# A nanobody against a Hymenobacter TonB family protein

The most distinctive residue of this site is a methionine on a helix of the target, a TonB family protein from Hymenobacter. The starting nanobody surrounds it with side chains from CDR1, CDR3 and the framework. All structures and binding outcomes here are computed, and none has been measured.

Target sequence: MQQDSMRAALFWSKTPLLKRGIGQRFERKQLIPEDNTYFSYIARMISFPVEAMRAMTEGTVTMRLTIDAAGRVVDSKLVESTIPTGAAGEASMVQQAQCVLRQVRFEPSTGGSEEVLRVSYAVN

Starting nanobody: QVQLVESGGGLVQAGGSLRLSCAASGFTVSDNPMHWYRQAPGKEREWVAAIDPGGGTTHYADSVKGRFTISRDNAKNTVYLQMNSLKPEDTAVYYCNVPLYDYGLTLKQYWGQGTQVTVSA

Predicted complex (target, then binder):
């Protein structure tokens, strides 16, 4: 149990980085096992805010990330949020998605690239 | 597959106590935030309590603070709700809930079948 938390920390600091194209692979339902592993660690950093849980607020936050050749996120823009404006927890849900996605790291490449990633908060 | 099974509900007199259990399978309770909700007849489902992953910080709705305690037993993969000083307004179906990672970066909420708590005056 605490081993999973240590593995997540090691994953961010010393393990392989996100593979570019992961946004397209997600949209095409073609995630590879490494993508799923990375997404599961990223999702553990995103909390479903208690305020949003109380109100059962749901929706999707879509971010466009600009990534340099070294694999660092150097810019991020909110493309879309389907979380109802003014809903309980909206600001926290958007901020958490933005904060976490700005901190992801990608494998180095010959040039910069863009990734479009989506965080979904769903209620059955 | 993810499954949540609540138990421990029943009929109790005002001022009494009950302990609800939520046995979880398909995921690890201590790695995920776990919640209790309740729904009284004719009312919307309302949040009651939560326990955070890892260190287990707890959170409560104002209406139950000081009376209810959420806890978990990691070895049994089970979450509890200890309900003391029960009032007739606590009468409801109580649901266990977990938001879990799904495909991509999706946090989806899973629910148990619920357990009825009835508090008589």
């Amino acid at each position: 149990m605490q081993q999973d938390s240590m593995r997540a920390a090691l994953f961010w600091s010393k393990t392989p980085l996100l593979k570019r194209g992961i946004g397209q692979r997600f949209e095409r339902k073609q995630l590879i096992p490494e993508d799923n592993t990375y997404f599961s660690y990223i999702a553990r950093m995103i909390s479903f805010p208690v305020e949003a849980m109380r109100a059962m607020t749901e929706g999707t936050v879509t971010m466009r990330l600009t990534i340099d050749a070294a694999g660092r996120v150097v810019d991020s823009k909110l493309v879309e949020s389907t979380i109802p404006t003014g809903a309980a927890g909206e600001a926290s849900m958007v901020q958490q998605a933005q904060c976490v996605l700005r901190q992801v790291r990608f494998e180095p490449s010959t040039g910069g690239s863009e990734e479009v990633l989506r965080v979904s908060y769903a209620v059955n | 597959q993810v499954q949540l099974v609540e138990s421990g509900g029943g009929l109790v007199q005002a001022g009494g106590s009950l302990r609800l259990s939520c046995a979880a399978s398909g995921f690890t309770v201590s790695d995920n935030p776990m919640h209790w909700y309740r729904q009284a007849p004719g009312k919307e489902r309302e949040w009651v309590a939560a326990i955070d992953p890892g260190g287990g910080t707890t959170h409560y709705a104002d209406s139950v603070k000081g009376r209810f305690t959420i806890s978990r037993d990691n070895a049994k993969n089970t979450v509890y709700l200890q309900m003391n000083s029960l009032k007739p307004e606590d009468t409801a179906v109580y649901y266990c809930n977990v938001p879990l990672y799904d495909y991509g970066l999706t946090l989806k909420q899973y629910w148990g079948q619920g357990t009825q708590v009835t508090v008589s005056a």

Numbering runs sequentially along each chain and follows no antibody scheme. The methionine is target Met53, with Phe48 nearby. The nanobody's CDR3 also pairs its backbone with the target strand at Ser120 and Ala122, and reaches across to Phe26, Leu31 and Phe39. Each design is made from, and compared with, the parent, meaning the best design so far.

## The tip of CDR3

With G104E, at the tip of CDR3, predicted binding is much weaker. Gly104 only grazes target Phe26, Leu31 and Phe39, and the glutamate design cannot be placed reliably on the target. A charged side chain is probably hard to accommodate so close to these hydrophobic residues.

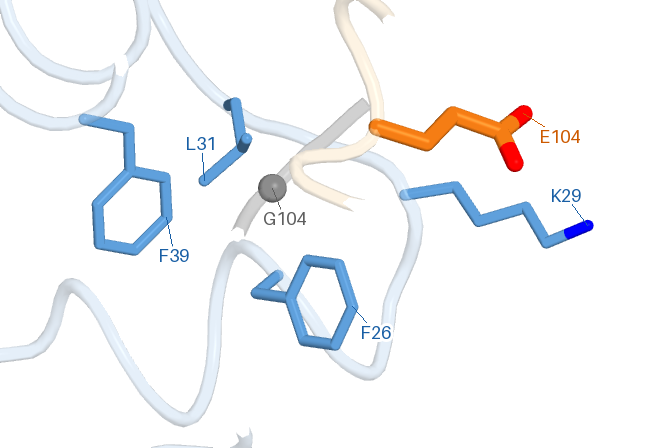
G104E laid onto the parent's pose near target Phe26, Lys29, Leu31 and Phe39, with the old residue gray, the new one orange and the target's residues blue. Throughout, dashed lines are the polar contacts of just the one model drawn; some don't hold up in repeat predictions, and the text doesn't count them.

T28L+D31Y+L105Y also makes predicted binding far weaker and yields no dependable pose. In the parent's CDR1, Thr28 has no lasting contact and Asp31 just brushes target Arg44. Leu105 in CDR3, however, nestles among target Phe39, Ile42, Ala43 and Val119. I suspect tyrosine is too large there, though the replacements are not tested separately.

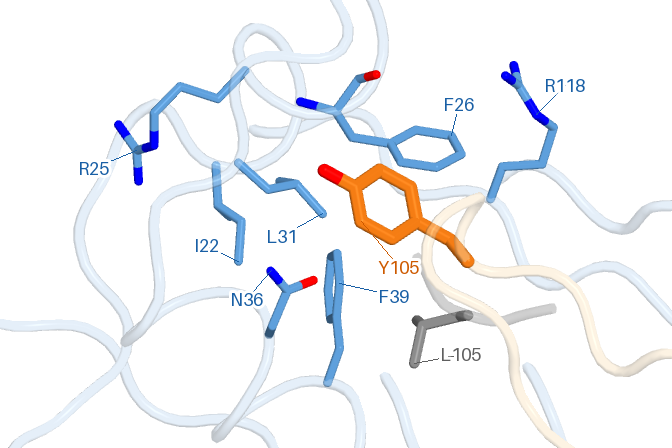
L105Y laid onto the parent's pose, with target residues including Phe26, Leu31, Asn36 and Phe39.

## The paired strand and its surroundings

Q109G, near the end of CDR3, gives stronger predicted binding and becomes the parent. Gln109 lies against target Phe48, Met53 and Val123. Glycine gives up that packing but keeps the backbone hydrogen bond to Ala122. Elsewhere, binder Tyr37 reaches target Met56, and binder Tyr101 trades contact with target Phe39 and Ser40 for hydrogen bonds to the backbone of Ala43 and Ile46. Removing a polar side chain from a hydrophobic spot may let the loop settle better.

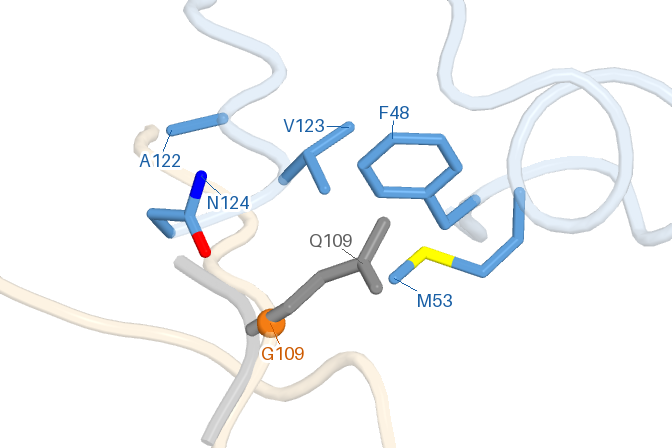
Q109G beside target Phe48, Met53, Ala122, Val123 and Asn124.

G104E, repeated on this parent, again leaves predicted binding much weaker. The glycine still skims target Phe26 and Phe39, and the glutamate design still has no trustworthy pose. Glycine at 109 evidently does not make the tip more accommodating.

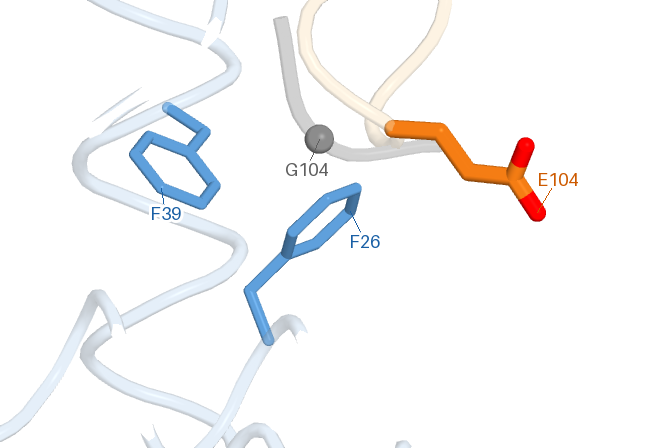
G104E laid onto the parent's pose beside target Phe26 and Phe39.

In CDR1, P33F weakens predicted binding. Pro33 lightly touches target Phe48, whereas the phenylalanine rests on Ser47. Binder Trp47 gains target Val50, but binder Leu107 loses Ile46 and Ser47. The ring may be winning its contact at the expense of CDR3 packing.

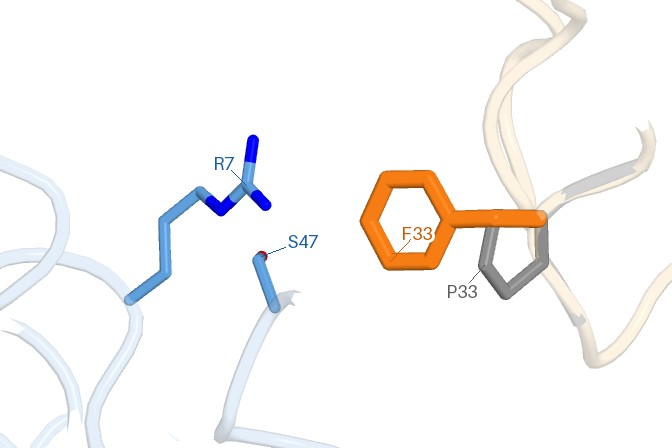
P33F with the parent laid onto the new pose, near target Arg7 and Ser47.

For K108Y, in the paired stretch of CDR3, predicted binding is weaker too. Lysine contacts target Asn124, while tyrosine lies on Ala122. Binder Trp111 gains contacts with the target's C-terminus, but binder Tyr101 loses its hydrogen bond and packing to target Ile46, and binder Leu107 leaves Ser47. The losses apparently outweigh the gains.

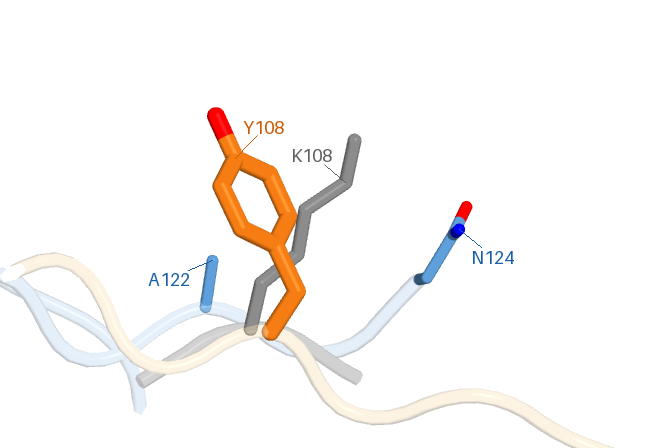
K108Y beside target Ala122 and Asn124.

G109N restores an amide side chain to this CDR3 position, and predicted binding is weaker. Asparagine recovers contact with target Phe48 and Met53, yet the pose shifts. Binder Tyr101 loses its hydrogen bonds to the target backbone at Ala43 and Ile46, as does binder Trp111 at Val123. Both amides fare worse than glycine, which suggests that filling this space interferes with how the rest of the nanobody sits.

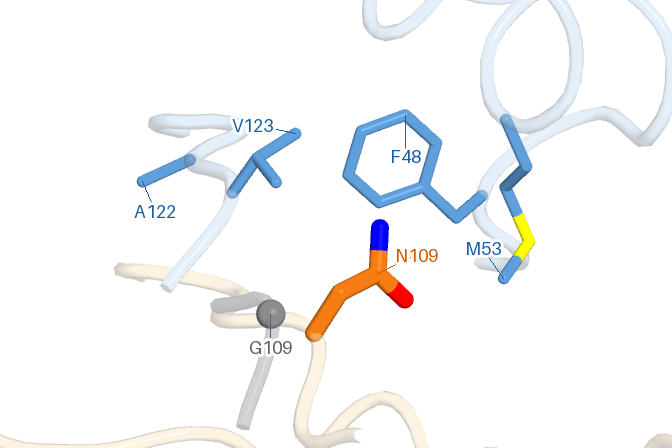
G109N among target Phe48, Met53, Ala122 and Val123.

Back at the tip, G104S makes predicted binding far weaker. Glycine's glancing contact with target Phe26 and Phe39 gives way to a complex too uncertain to interpret. Serine is small and neutral, so charge alone cannot explain this position. More likely there is no room for a side chain, or the turn needs backbone angles that only glycine adopts easily.

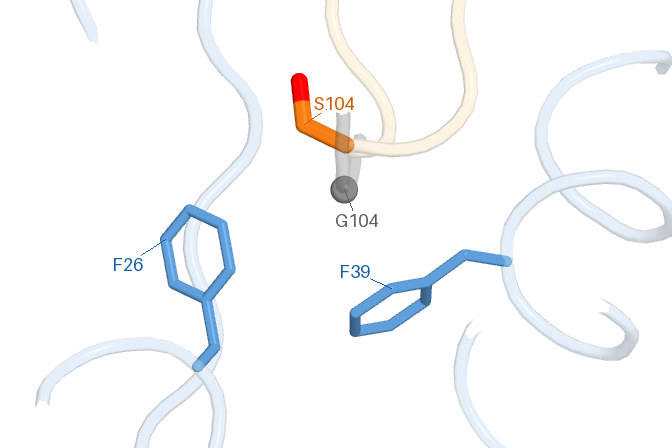
G104S laid onto the parent's pose next to target Phe26 and Phe39.

## The helix face and the adjoining loop

Predicted binding is stronger with D52S+Y101F, and both replacements carry forward. In CDR2, Asp52 grazes target Val50, while serine makes no steady contact. In CDR3, Phe101 stays against target Ala43 and Ile46 but gives up tyrosine's hydrogen bonds and its contact with Arg44. Removing a charge beside a valine could be the benefit, but this design cannot separate the two effects.

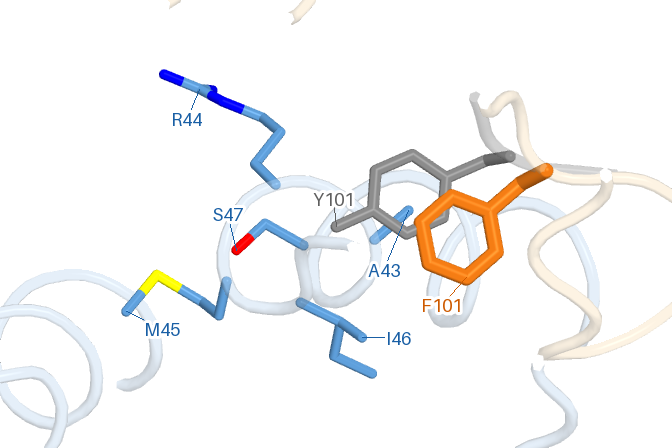
Y101F against target Ala43, Arg44, Met45, Ile46 and Ser47.

G104E+L107I, both in CDR3, gives much weaker predicted binding. In the parent, Gly104 borders target Phe26, Leu31 and Phe39, and Leu107 rests on Ser47, Phe48 and Tyr121. The new design offers no reliable pose for comparison. Given its earlier results, the glutamate is the likely cause, so we learn little about isoleucine.

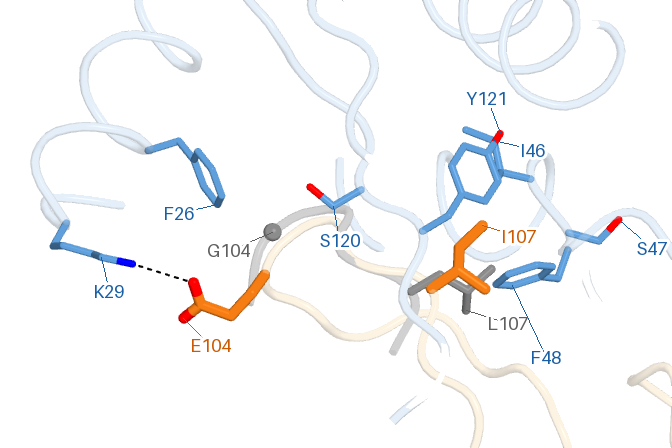
G104E+L107I with target residues including Phe26, Ile46, Phe48 and Tyr121.

P33W+D102S+L107I strengthens predicted binding and becomes the parent. Trp33 in CDR1 reaches target Val50, where the parent's proline has no stable contact. In CDR3, neither aspartate nor serine at 102 engages the target steadily. Ile107 keeps the backbone pairing and target Phe48, exchanging Ser47 and Tyr121 for Ile46. Either new hydrophobic contact could help, and none of the replacements is isolated. Tryptophan also finds a different partner from the earlier phenylalanine at 33, so the two rings need not be interchangeable.

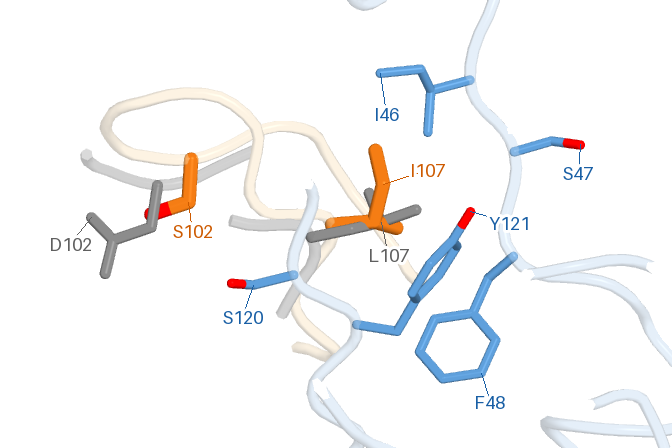
D102S+L107I with target Ile46, Ser47, Phe48, Ser120 and Tyr121.

F101Y returns the hydroxyl to this CDR3 ring, and predicted binding is stronger, so tyrosine is kept. Phenylalanine contacts target Phe39 and Ala43, whereas tyrosine lies along Ser40, Ala43 and Arg44, a more polar stretch of helix that plausibly suits it. Binder Leu105 and Lys108 also regain target Ala43 and Ala122, respectively. This hints that D52S drove the earlier gain, although the background has changed since then.

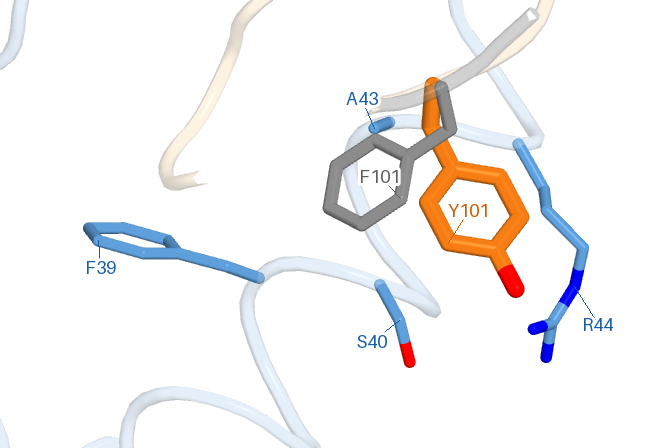
F101Y along target Phe39, Ser40, Ala43 and Arg44.

With Y101Q+I107M+G109S, all in CDR3, predicted binding is about the same, and the parent stays. Gln101 keeps only target Ala43. Met107 holds target Ile46 and swaps Phe48 for Tyr121, while Ser109 adds Val123, both with their backbone pairing intact. Binder Tyr103 gains a hydrogen bond to the backbone of target Phe26. Gains and losses may cancel, or each replacement may simply be tolerated.

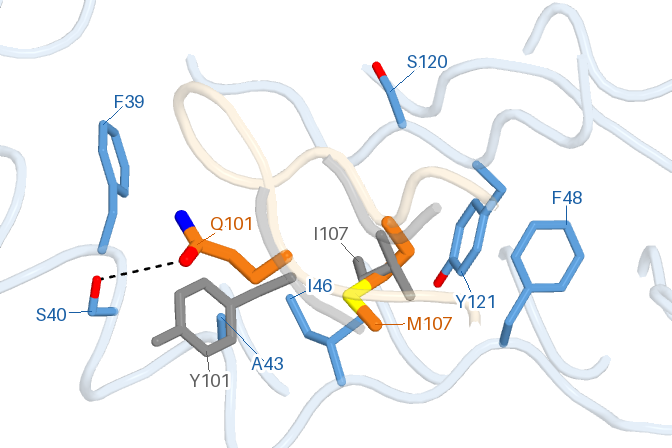
Y101Q+I107M with target residues including Ser40, Ala43, Ile46, Phe48 and Tyr121.

## The patch around Phe48 and Met53

I107N, in CDR3, leaves predicted binding far weaker. Asparagine keeps the strand pairing, touches target Phe48 and Tyr121, and even hydrogen-bonds to the backbone of Ile46. However, isoleucine's packing on Ile46 is gone, and binder Tyr101 loses target Ser40. Burying an amide among hydrophobic residues probably costs more in lost hydration than the new bond repays.

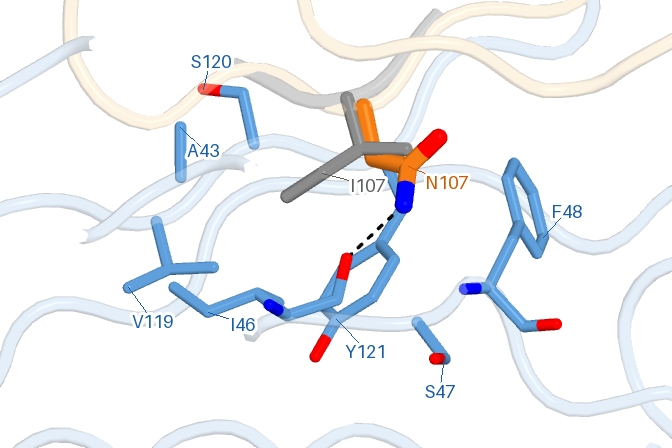
I107N among target residues including Ile46, Phe48, Ser120 and Tyr121.

After H35Y in CDR1, predicted binding is essentially unchanged, and histidine is retained. Both rings lean on target Met53. Binder Trp111 gains target Met56, while binder His59 and Lys108 lose Val50 and Ala122, respectively. The larger ring seems to do the same job.

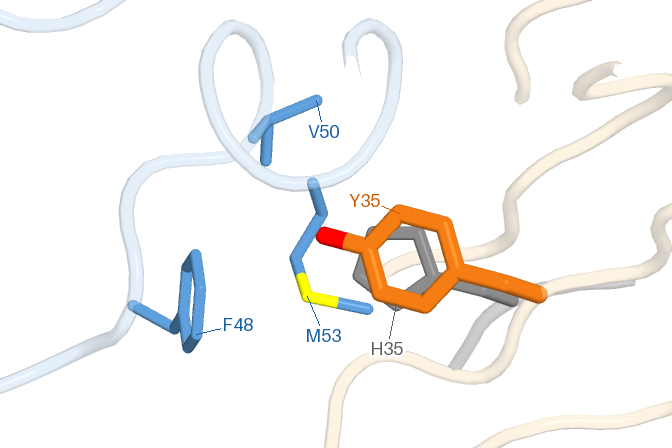
H35Y near target Phe48, Val50 and Met53.

## The whole interface

The best design carries P33W+D52S+D102S+L107I+Q109G. Its predicted binding is far stronger than that of the starting nanobody, and its interface is modelled with confidence.

Final nanobody: QVQLVESGGGLVQAGGSLRLSCAASGFTVSDNWMHWYRQAPGKEREWVAAISPGGGTTHYADSVKGRFTISRDNAKNTVYLQMNSLKPEDTAVYYCNVPLYSYGLTIKGYWGQGTQVTVSA

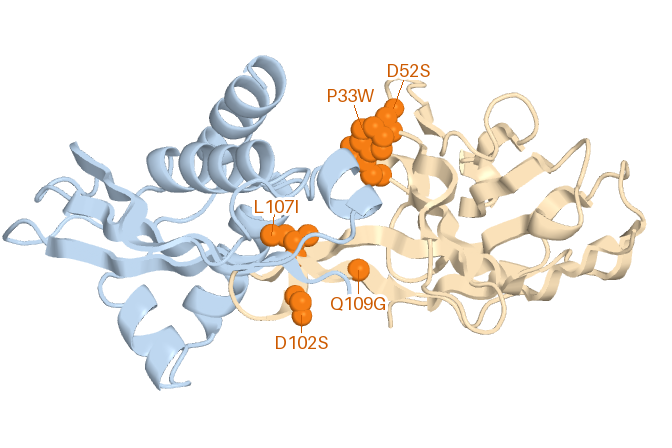
The final complex, with the target pale blue, the binder pale orange and the side chains that differ from the start as orange spheres.

The predictions favor a CDR3 whose backbone at 105, 107 and 109 pairs with target Ser120 and Ala122, supported by aliphatic side chains. Binder Leu105 sits among target Phe39, Ile42, Ala43 and Val119, and binder Ile107 meets Ile46 and Phe48. Glycine is favored at 104 and 109, although serine at 109 is tolerated in one combination. Tyrosine is preferred to phenylalanine at 101 when compared directly, and binder Tyr103 covers target Phe26 and Leu31.

Around target Met53, the favored design keeps the rings of binder His35, Tyr37 and Pro99, with tyrosine an equal option at 35. Binder Trp47 and Trp111 rest on target Arg54 and Val123. Tryptophan at 33, over target Val50, and serines at 52 and 102 have support only as parts of combined replacements.

The predictions argue most strongly against a side chain at 104 and a polar amide at 107. They also disfavor amides at 109, phenylalanine at 33, tyrosine at 108 and, less certainly, tyrosine at 105.